Substitutions in a minibinder against a phage tail protein

The target was a phage tail protein, or possibly one domain of it. Its site combined a helical surface, mixing charged and nonpolar side chains, with neighbouring loops.

Target sequence: MSNTYKTISGDMWDSIAFKALGGERYTDRLIKANLQYRETVIFPAGVVLELPAIEPEISAALPPWKEAGNE

Starting binder, 75 residues: SYYNADSVTVVIRRVKGEDPIVYIKIFDENGNPIPATRFMSDLSDDEVKQLLIRVVRQKFGVDAENIKFEIIHEQ

Predicted starting complex, target first:
């Protein structure tokens, strides 16, 4: 349940990715998690989509003087 | 119809490759952009245009004769 998003009327893939995943850069991953709806352009209300797990991918997120502590 | 617009331009960008993504930008009659979107499809260009005619008519109230299409294929 915590990994789903229920659409509202007028939703689009990019707007859902922005709202639910934090950025339109995640839109392709959202589509791939929901291939049964891949050809939807504008959603009606009430469609339940699976939300993929998203990790930050910004390599410069750490301060310059600090390497990501070796894991 | 959600909007009262006389005409729109629909720019379709298709990138061939592993995932057939169709990118869509729409501009109103004044050239103002409407939020972009995308979807995944292997539909032909004609089928994509027919799908988008229905979407644009429903969302903007614009008849097919007032919709301009530009299609860009990237390799």

All structures and binding effects described here came from computation, and it would take experiments to confirm them.

In the starting model, the binder's third strand ran across the site, touching target Met12 and Asp14, the helix carrying target Thr27, Asp28, Ile31 and Lys32, and the loop that follows. The binder's helix rested on Val41 and Ile42 of that target loop. Each mutant was built on the best design so far, the current lead, and compared with it.

1. Bearing the P35A substitution, the binder was predicted to bind more strongly. Position 35, in the binder's third strand, only grazed target Met12 as either proline or alanine, so the contacts did not explain the gain. Proline restricts the backbone and lacks an amide hydrogen, and removing it may have relaxed the strand. This mutant became the current lead.

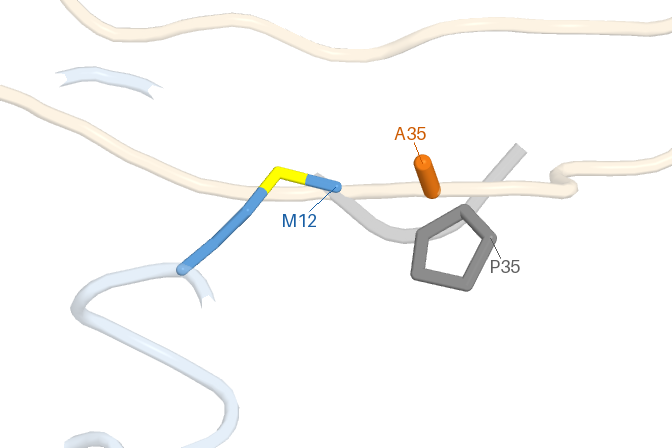
P35A beside target Met12, with the old side chain in gray, the new one in orange and the target's residues in blue. Only one of the repeated predictions is pictured each time, with dashes for its possible hydrogen bonds; the text goes by what most predictions agree on, which may be fewer bonds.

2. I'd call T37F a heavy loser for predicted binding. Binder Thr37, in the third strand, lay against target Met12 and Asp14, hydrogen bonding to the Asp14 side chain and to the backbone of target Trp13 and Asp14. The mutant could not be placed reliably on the target. Phenylalanine has no hydroxyl to offer, and its ring was probably too large for this spot.

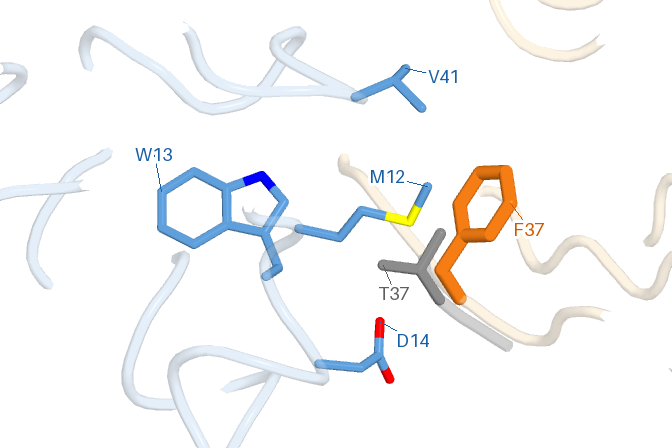
T37F with target Met12, Trp13, Asp14 and Val41.

3. The computed effect of M40Q+K59L was a large drop in target engagement relative to the current lead. Binder Met40, in the third strand, had touched target Ile31, Leu35 and Arg38, pairing backbones with the last. Lys59, on the binder's helix, had reached target Met12, Ile42 and the Gly10 backbone. No dependable complex emerged. A polar glutamine may have suited the nonpolar patch poorly, but neither substitution was tested alone.

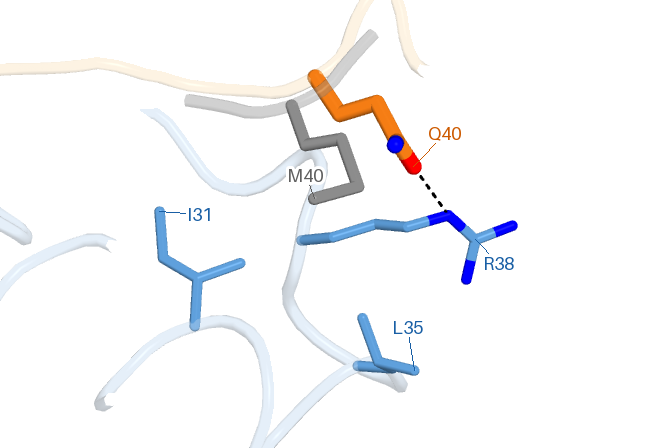
M40Q with target Ile31, Leu35 and Arg38.

4. Taken as a pair, R38L+M40D appeared to disfavor predicted binding severely. Binder Arg38, in the third strand, had formed salt bridges with target Asp14 and Asp28 while lying along target Thr27 and Ile31. Leucine cannot make those bridges, and aspartate at binder position 40 would bring a negative charge to the nonpolar patch. Either could explain why the mutant had no convincing bound arrangement.

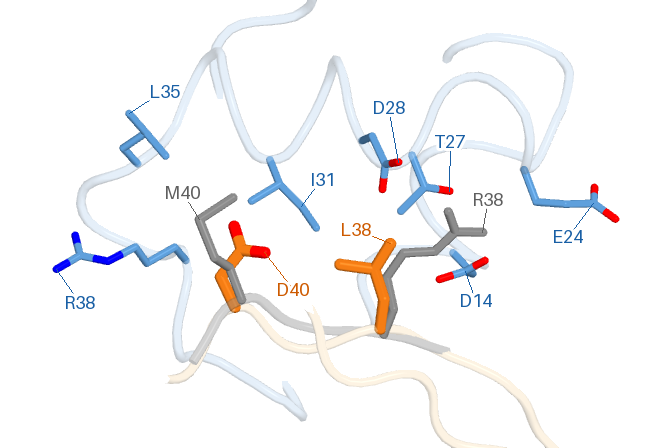
R38L+M40D laid onto the earlier pose, with target Asp14, Glu24, Thr27, Asp28, Ile31, Leu35 and Arg38.

5. With A36L+M40D, the binder's modelled hold on the target loosened drastically. Ala36, in the binder's third strand, had only brushed target Asp14, whereas binder Met40 had covered target Ile31 and Leu35. The mutant's placement was uncertain. I would suspect the aspartate, since burying a charge is costly, although crowding by the leucine could not be excluded.

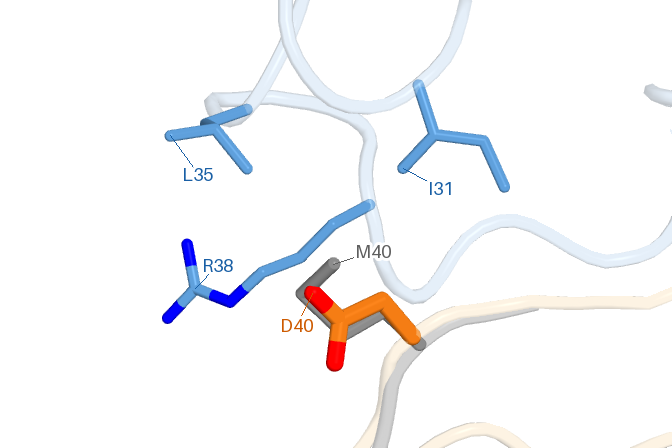
M40D laid onto the earlier pose, with target Ile31, Leu35 and Arg38.

6. Bearing T37R, the binder was expected to bind far less strongly. An arginine near target Asp14 might have made a salt bridge, yet no trustworthy complex resulted. Together with T37F, this suggested that binder position 37 needed a compact side chain able to hydrogen bond close to the target backbone, and that a complementary charge was no substitute.

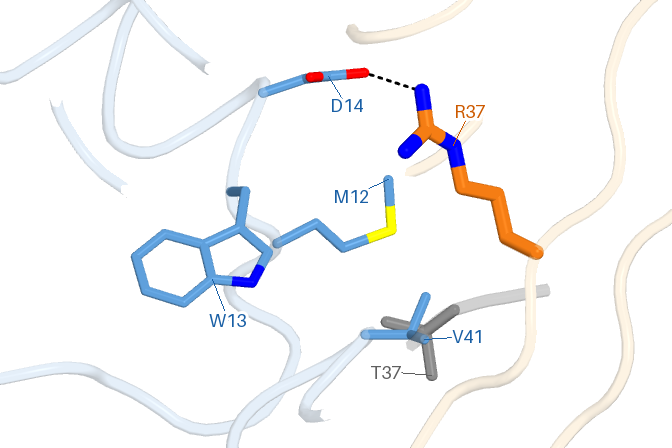
T37R with target Met12, Trp13, Asp14 and Val41.

7. I'd call D19R a loser for predicted binding, by a wide margin. Asp19, in a binder loop, had formed a salt bridge with target Lys32, and the mutant found no well-defined position on the target. Reversing the charge presumably turned that attraction into repulsion.

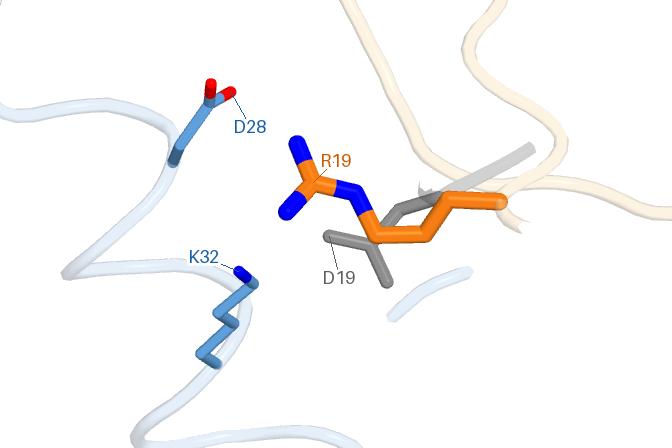
D19R laid onto the earlier pose, with target Asp28 and Lys32.

8. For D19Y+M40E, computed target engagement was greatly reduced relative to the current lead. Tyrosine removed the binder charge that had paired with target Lys32, while glutamate put a carboxylate where methionine had met target Ile31 and Leu35. Both were plausible liabilities, and without a reliable bound model or separate mutants I could not divide the blame.

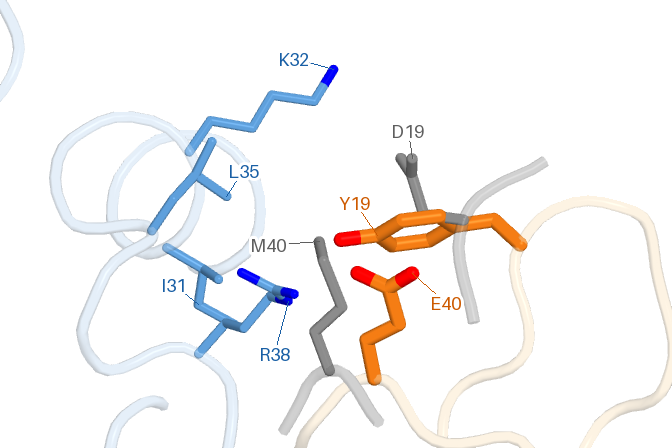
D19Y+M40E with target Ile31, Lys32, Leu35 and Arg38.

9. Taken together, S41T+V55F appeared to disfavor modelled binding strongly. Ser41, in a binder loop, had hydrogen bonded to target Glu39, and Val55, on the binder's helix, had sat against target Val41 and Ile42. The mutant could not be positioned with confidence. Threonine keeps a hydroxyl, so an oversized phenylalanine seemed the likelier cause, though that was not isolated.

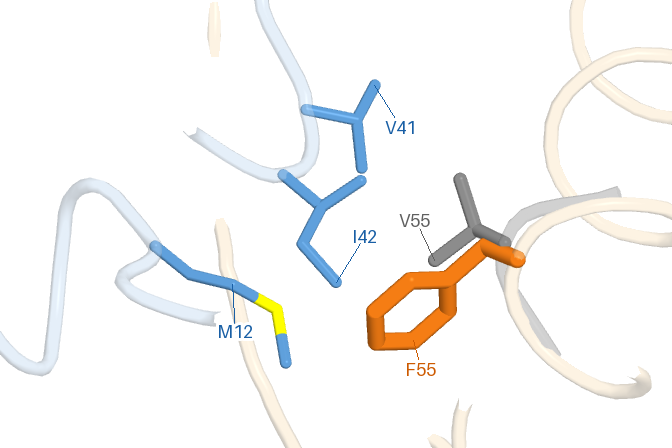
V55F laid onto the earlier pose, with target Met12, Val41 and Ile42.

10. With K59N, the binder's predicted hold on the target tightened. The shorter asparagine gave up lysine's hydrogen bond to the target Gly10 backbone and its contact with target Met12, keeping only target Ile42. Elsewhere, binder Ile21, Leu43 and Phe60 gained contacts with target Asp28, Glu39 and Ile42, respectively. The binder may therefore have settled better as a whole. K59N joined P35A in the current lead.

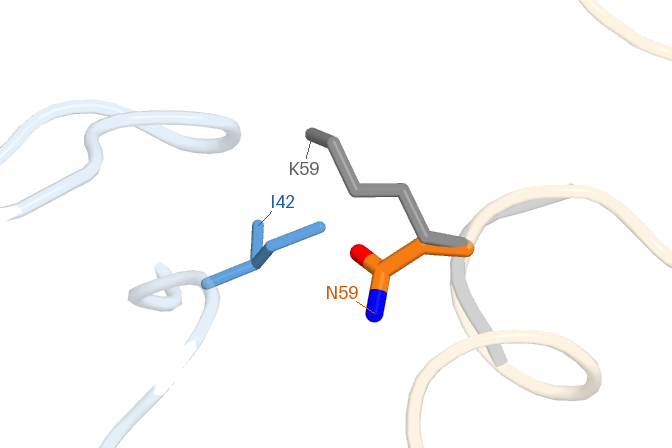
K59N beside target Ile42, with the old binder laid onto the new pose.

11. Bearing E18D+N59L, the binder was predicted to bind less strongly. Binder loop position 18 had no persistent target contact with either acid. Leucine at binder position 59 kept target Ile42 and added target Met12, but binder Ile21, Leu43 and Leu52 lost their contacts. Extra local packing may have come at the cost of the overall fit, although E18D could also have contributed.

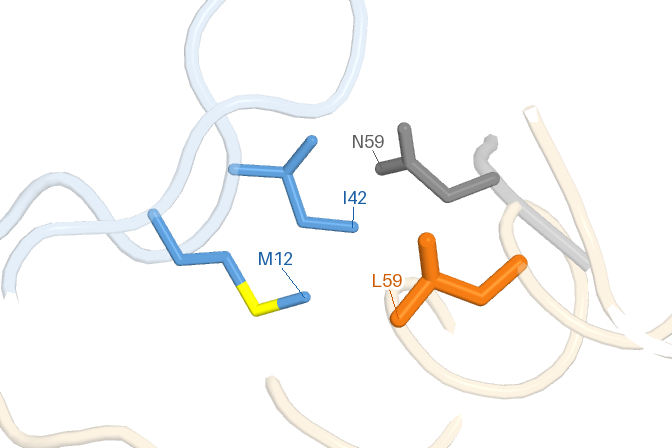
N59L with target Met12 and Ile42.

12. I'd call L51A a loser for computed binding. Leu51, on the binder's helix, had pressed against target Val41, and alanine no longer made steady contact. The simplest reading was that the valine lost some of its nonpolar cover, though an effect on the binder's own packing was also possible.

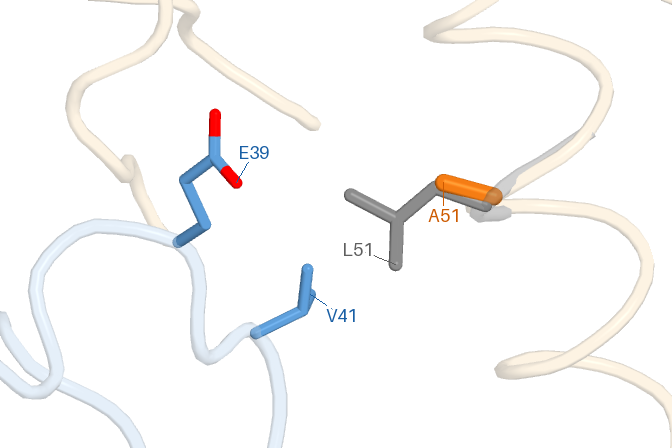
L51A with target Glu39 and Val41.

13. The predicted effect of L52W was a steep fall in target engagement relative to the current lead. Binder Leu52 was another helix residue touching target Val41, and with tryptophan no credible complex was obtained. Both side chains are hydrophobic, so the problem was probably the bulk and shape of the indole.

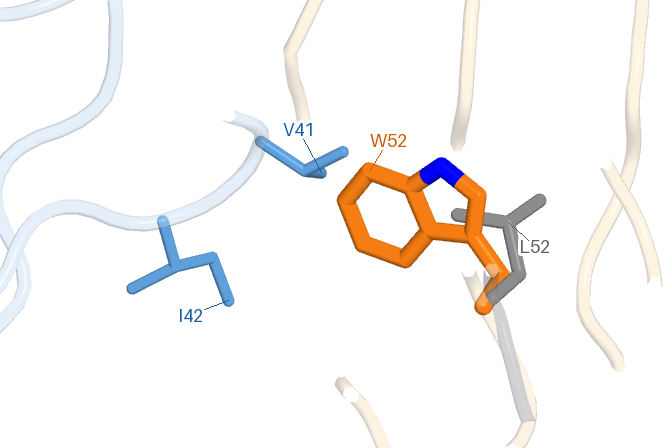
L52W laid onto the earlier pose, with target Val41 and Ile42.

14. Taken as a pair, F39I+L43K appeared to favor predicted binding. Ile39, in the binder's third strand, kept phenylalanine's contacts with target Glu39 and Val41. Lys43, in the following loop, still lay against target Glu39 and added a salt bridge to it, despite approaching the positive target Arg38. Binder Ile24 gained contact with target Val41, while binder Met40 lost its packing against target Leu35 and Arg38, and binder Thr37 lost its bond to the target Asp14 backbone. The new bridge or the smaller strand residue could have helped, and both substitutions were carried forward.

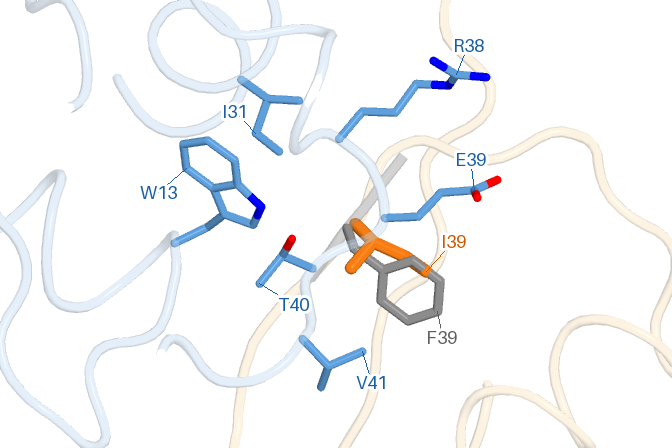
F39I with target Trp13, Ile31, Arg38, Glu39, Thr40 and Val41.

15. With L51F+V55L, the binder's modelled hold on the target loosened. Both enlarged helix residues kept their partners, target Val41 for Phe51 and target Val41 and Ile42 for Leu55. However, binder Leu52 and Phe60 lost touch with the same target loop. The added bulk may have propped the helix away from it.

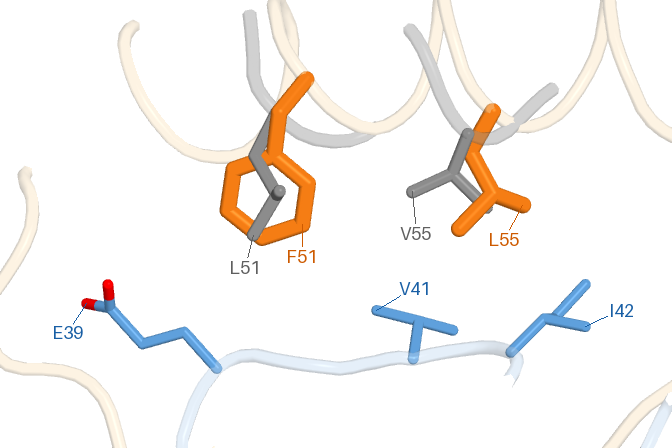
L51F+V55L with target Glu39, Val41 and Ile42.

16. Bearing R38H+M40W, the binder was computed to bind much less strongly. Binder His38 hydrogen bonded to target Asp14 and Asp28 where arginine had made salt bridges. Binder Trp40 spread over target Asp28, Ile31, Lys32, Leu35 and Arg38, but the bridge from binder Asp19 to target Lys32 disappeared. Histidine is mostly uncharged, and the broader packing apparently could not make up for the lost charge pairs.

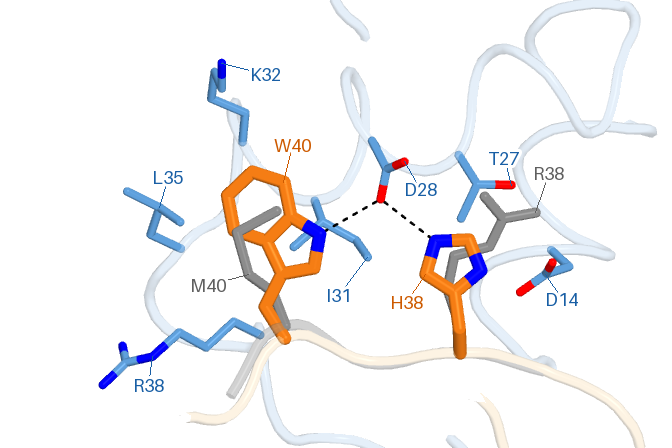
R38H+M40W with target Asp14, Thr27, Asp28, Ile31, Lys32, Leu35 and Arg38.

17. I'd call R38N a major loser for predicted binding. Asparagine only skimmed target Trp13, Asp14, Thr27 and Ile31, and the salt bridges to target Asp14 and Asp28 were gone. Binder Asp19 also ended up near the like-charged target Asp28. This mutant isolated binder position 38, and suggested that arginine's combination of reach and charge was what suited it.

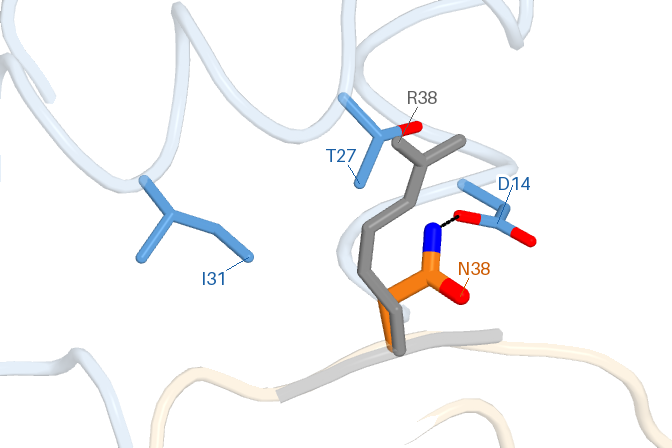
R38N with target Asp14, Thr27 and Ile31, the old binder laid onto the new pose.

18. Taken on its own, A35G appeared roughly neutral for predicted binding. Glycine, like alanine, hardly met target Met12, and binder Thr37 lost its hydrogen bond to target Asp14 at no evident net cost. That fitted the idea that the earlier gain at position 35 came from removing proline. The current lead kept alanine.

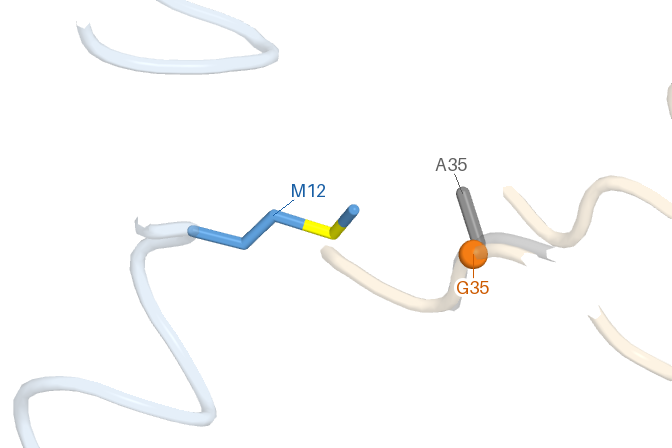
A35G beside target Met12.

19. With D19E+L51E, the binder's predicted hold was essentially unchanged. Binder Glu19 preserved the bridge to target Lys32 and packed against it, though it also approached target Asp28. Binder Glu51 lost contact with target Val41, as alanine had. New contacts, including binder Thr37 with the target Asp14 backbone and binder Met40 with target Arg38, may have offset that loss. Neither substitution was kept.

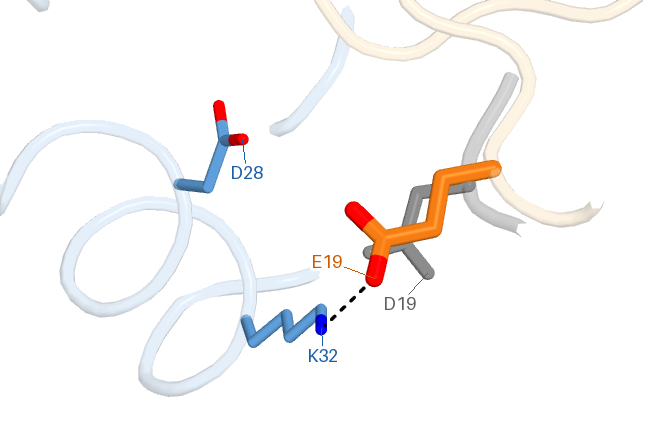
D19E with target Asp28 and Lys32.

The best design overall was mutant 14, carrying P35A+F39I+L43K+K59N. It was predicted to bind far better than the start, and its interface was modelled with confidence.

Final sequence: SYYNADSVTVVIRRVKGEDPIVYIKIFDENGNPIAATRIMSDKSDDEVKQLLIRVVRQNFGVDAENIKFEIIHEQ

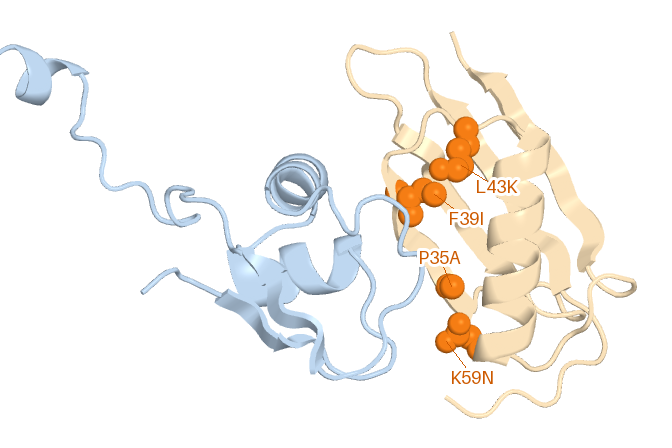
The final complex, with the target in pale blue, the binder in pale orange and side chains that differ from the start as orange spheres.

For this target, the predictions favored an interface carried by the binder's third strand. That meant a small hydrogen-bonding threonine at position 37, an arginine at 38 spanning target Asp14 and Asp28, and a flexible, nonpolar methionine at 40 against target Ile31. Every replacement of binder Met40 fared badly, though always alongside another substitution. Around the strand, they favored an acid at binder position 19 facing target Lys32, and binder Ile39 together with Lys43 beside target Glu39.

Over target Val41 and Ile42, the predictions favored moderately sized aliphatic residues at binder positions 51, 52 and 55, with some latitude at 51, and asparagine at 59. They argued against proline at binder position 35, a positive charge at 19, large residues at 37, shorter uncharged ones at 38, and extra bulk on the helix face that met target Val41.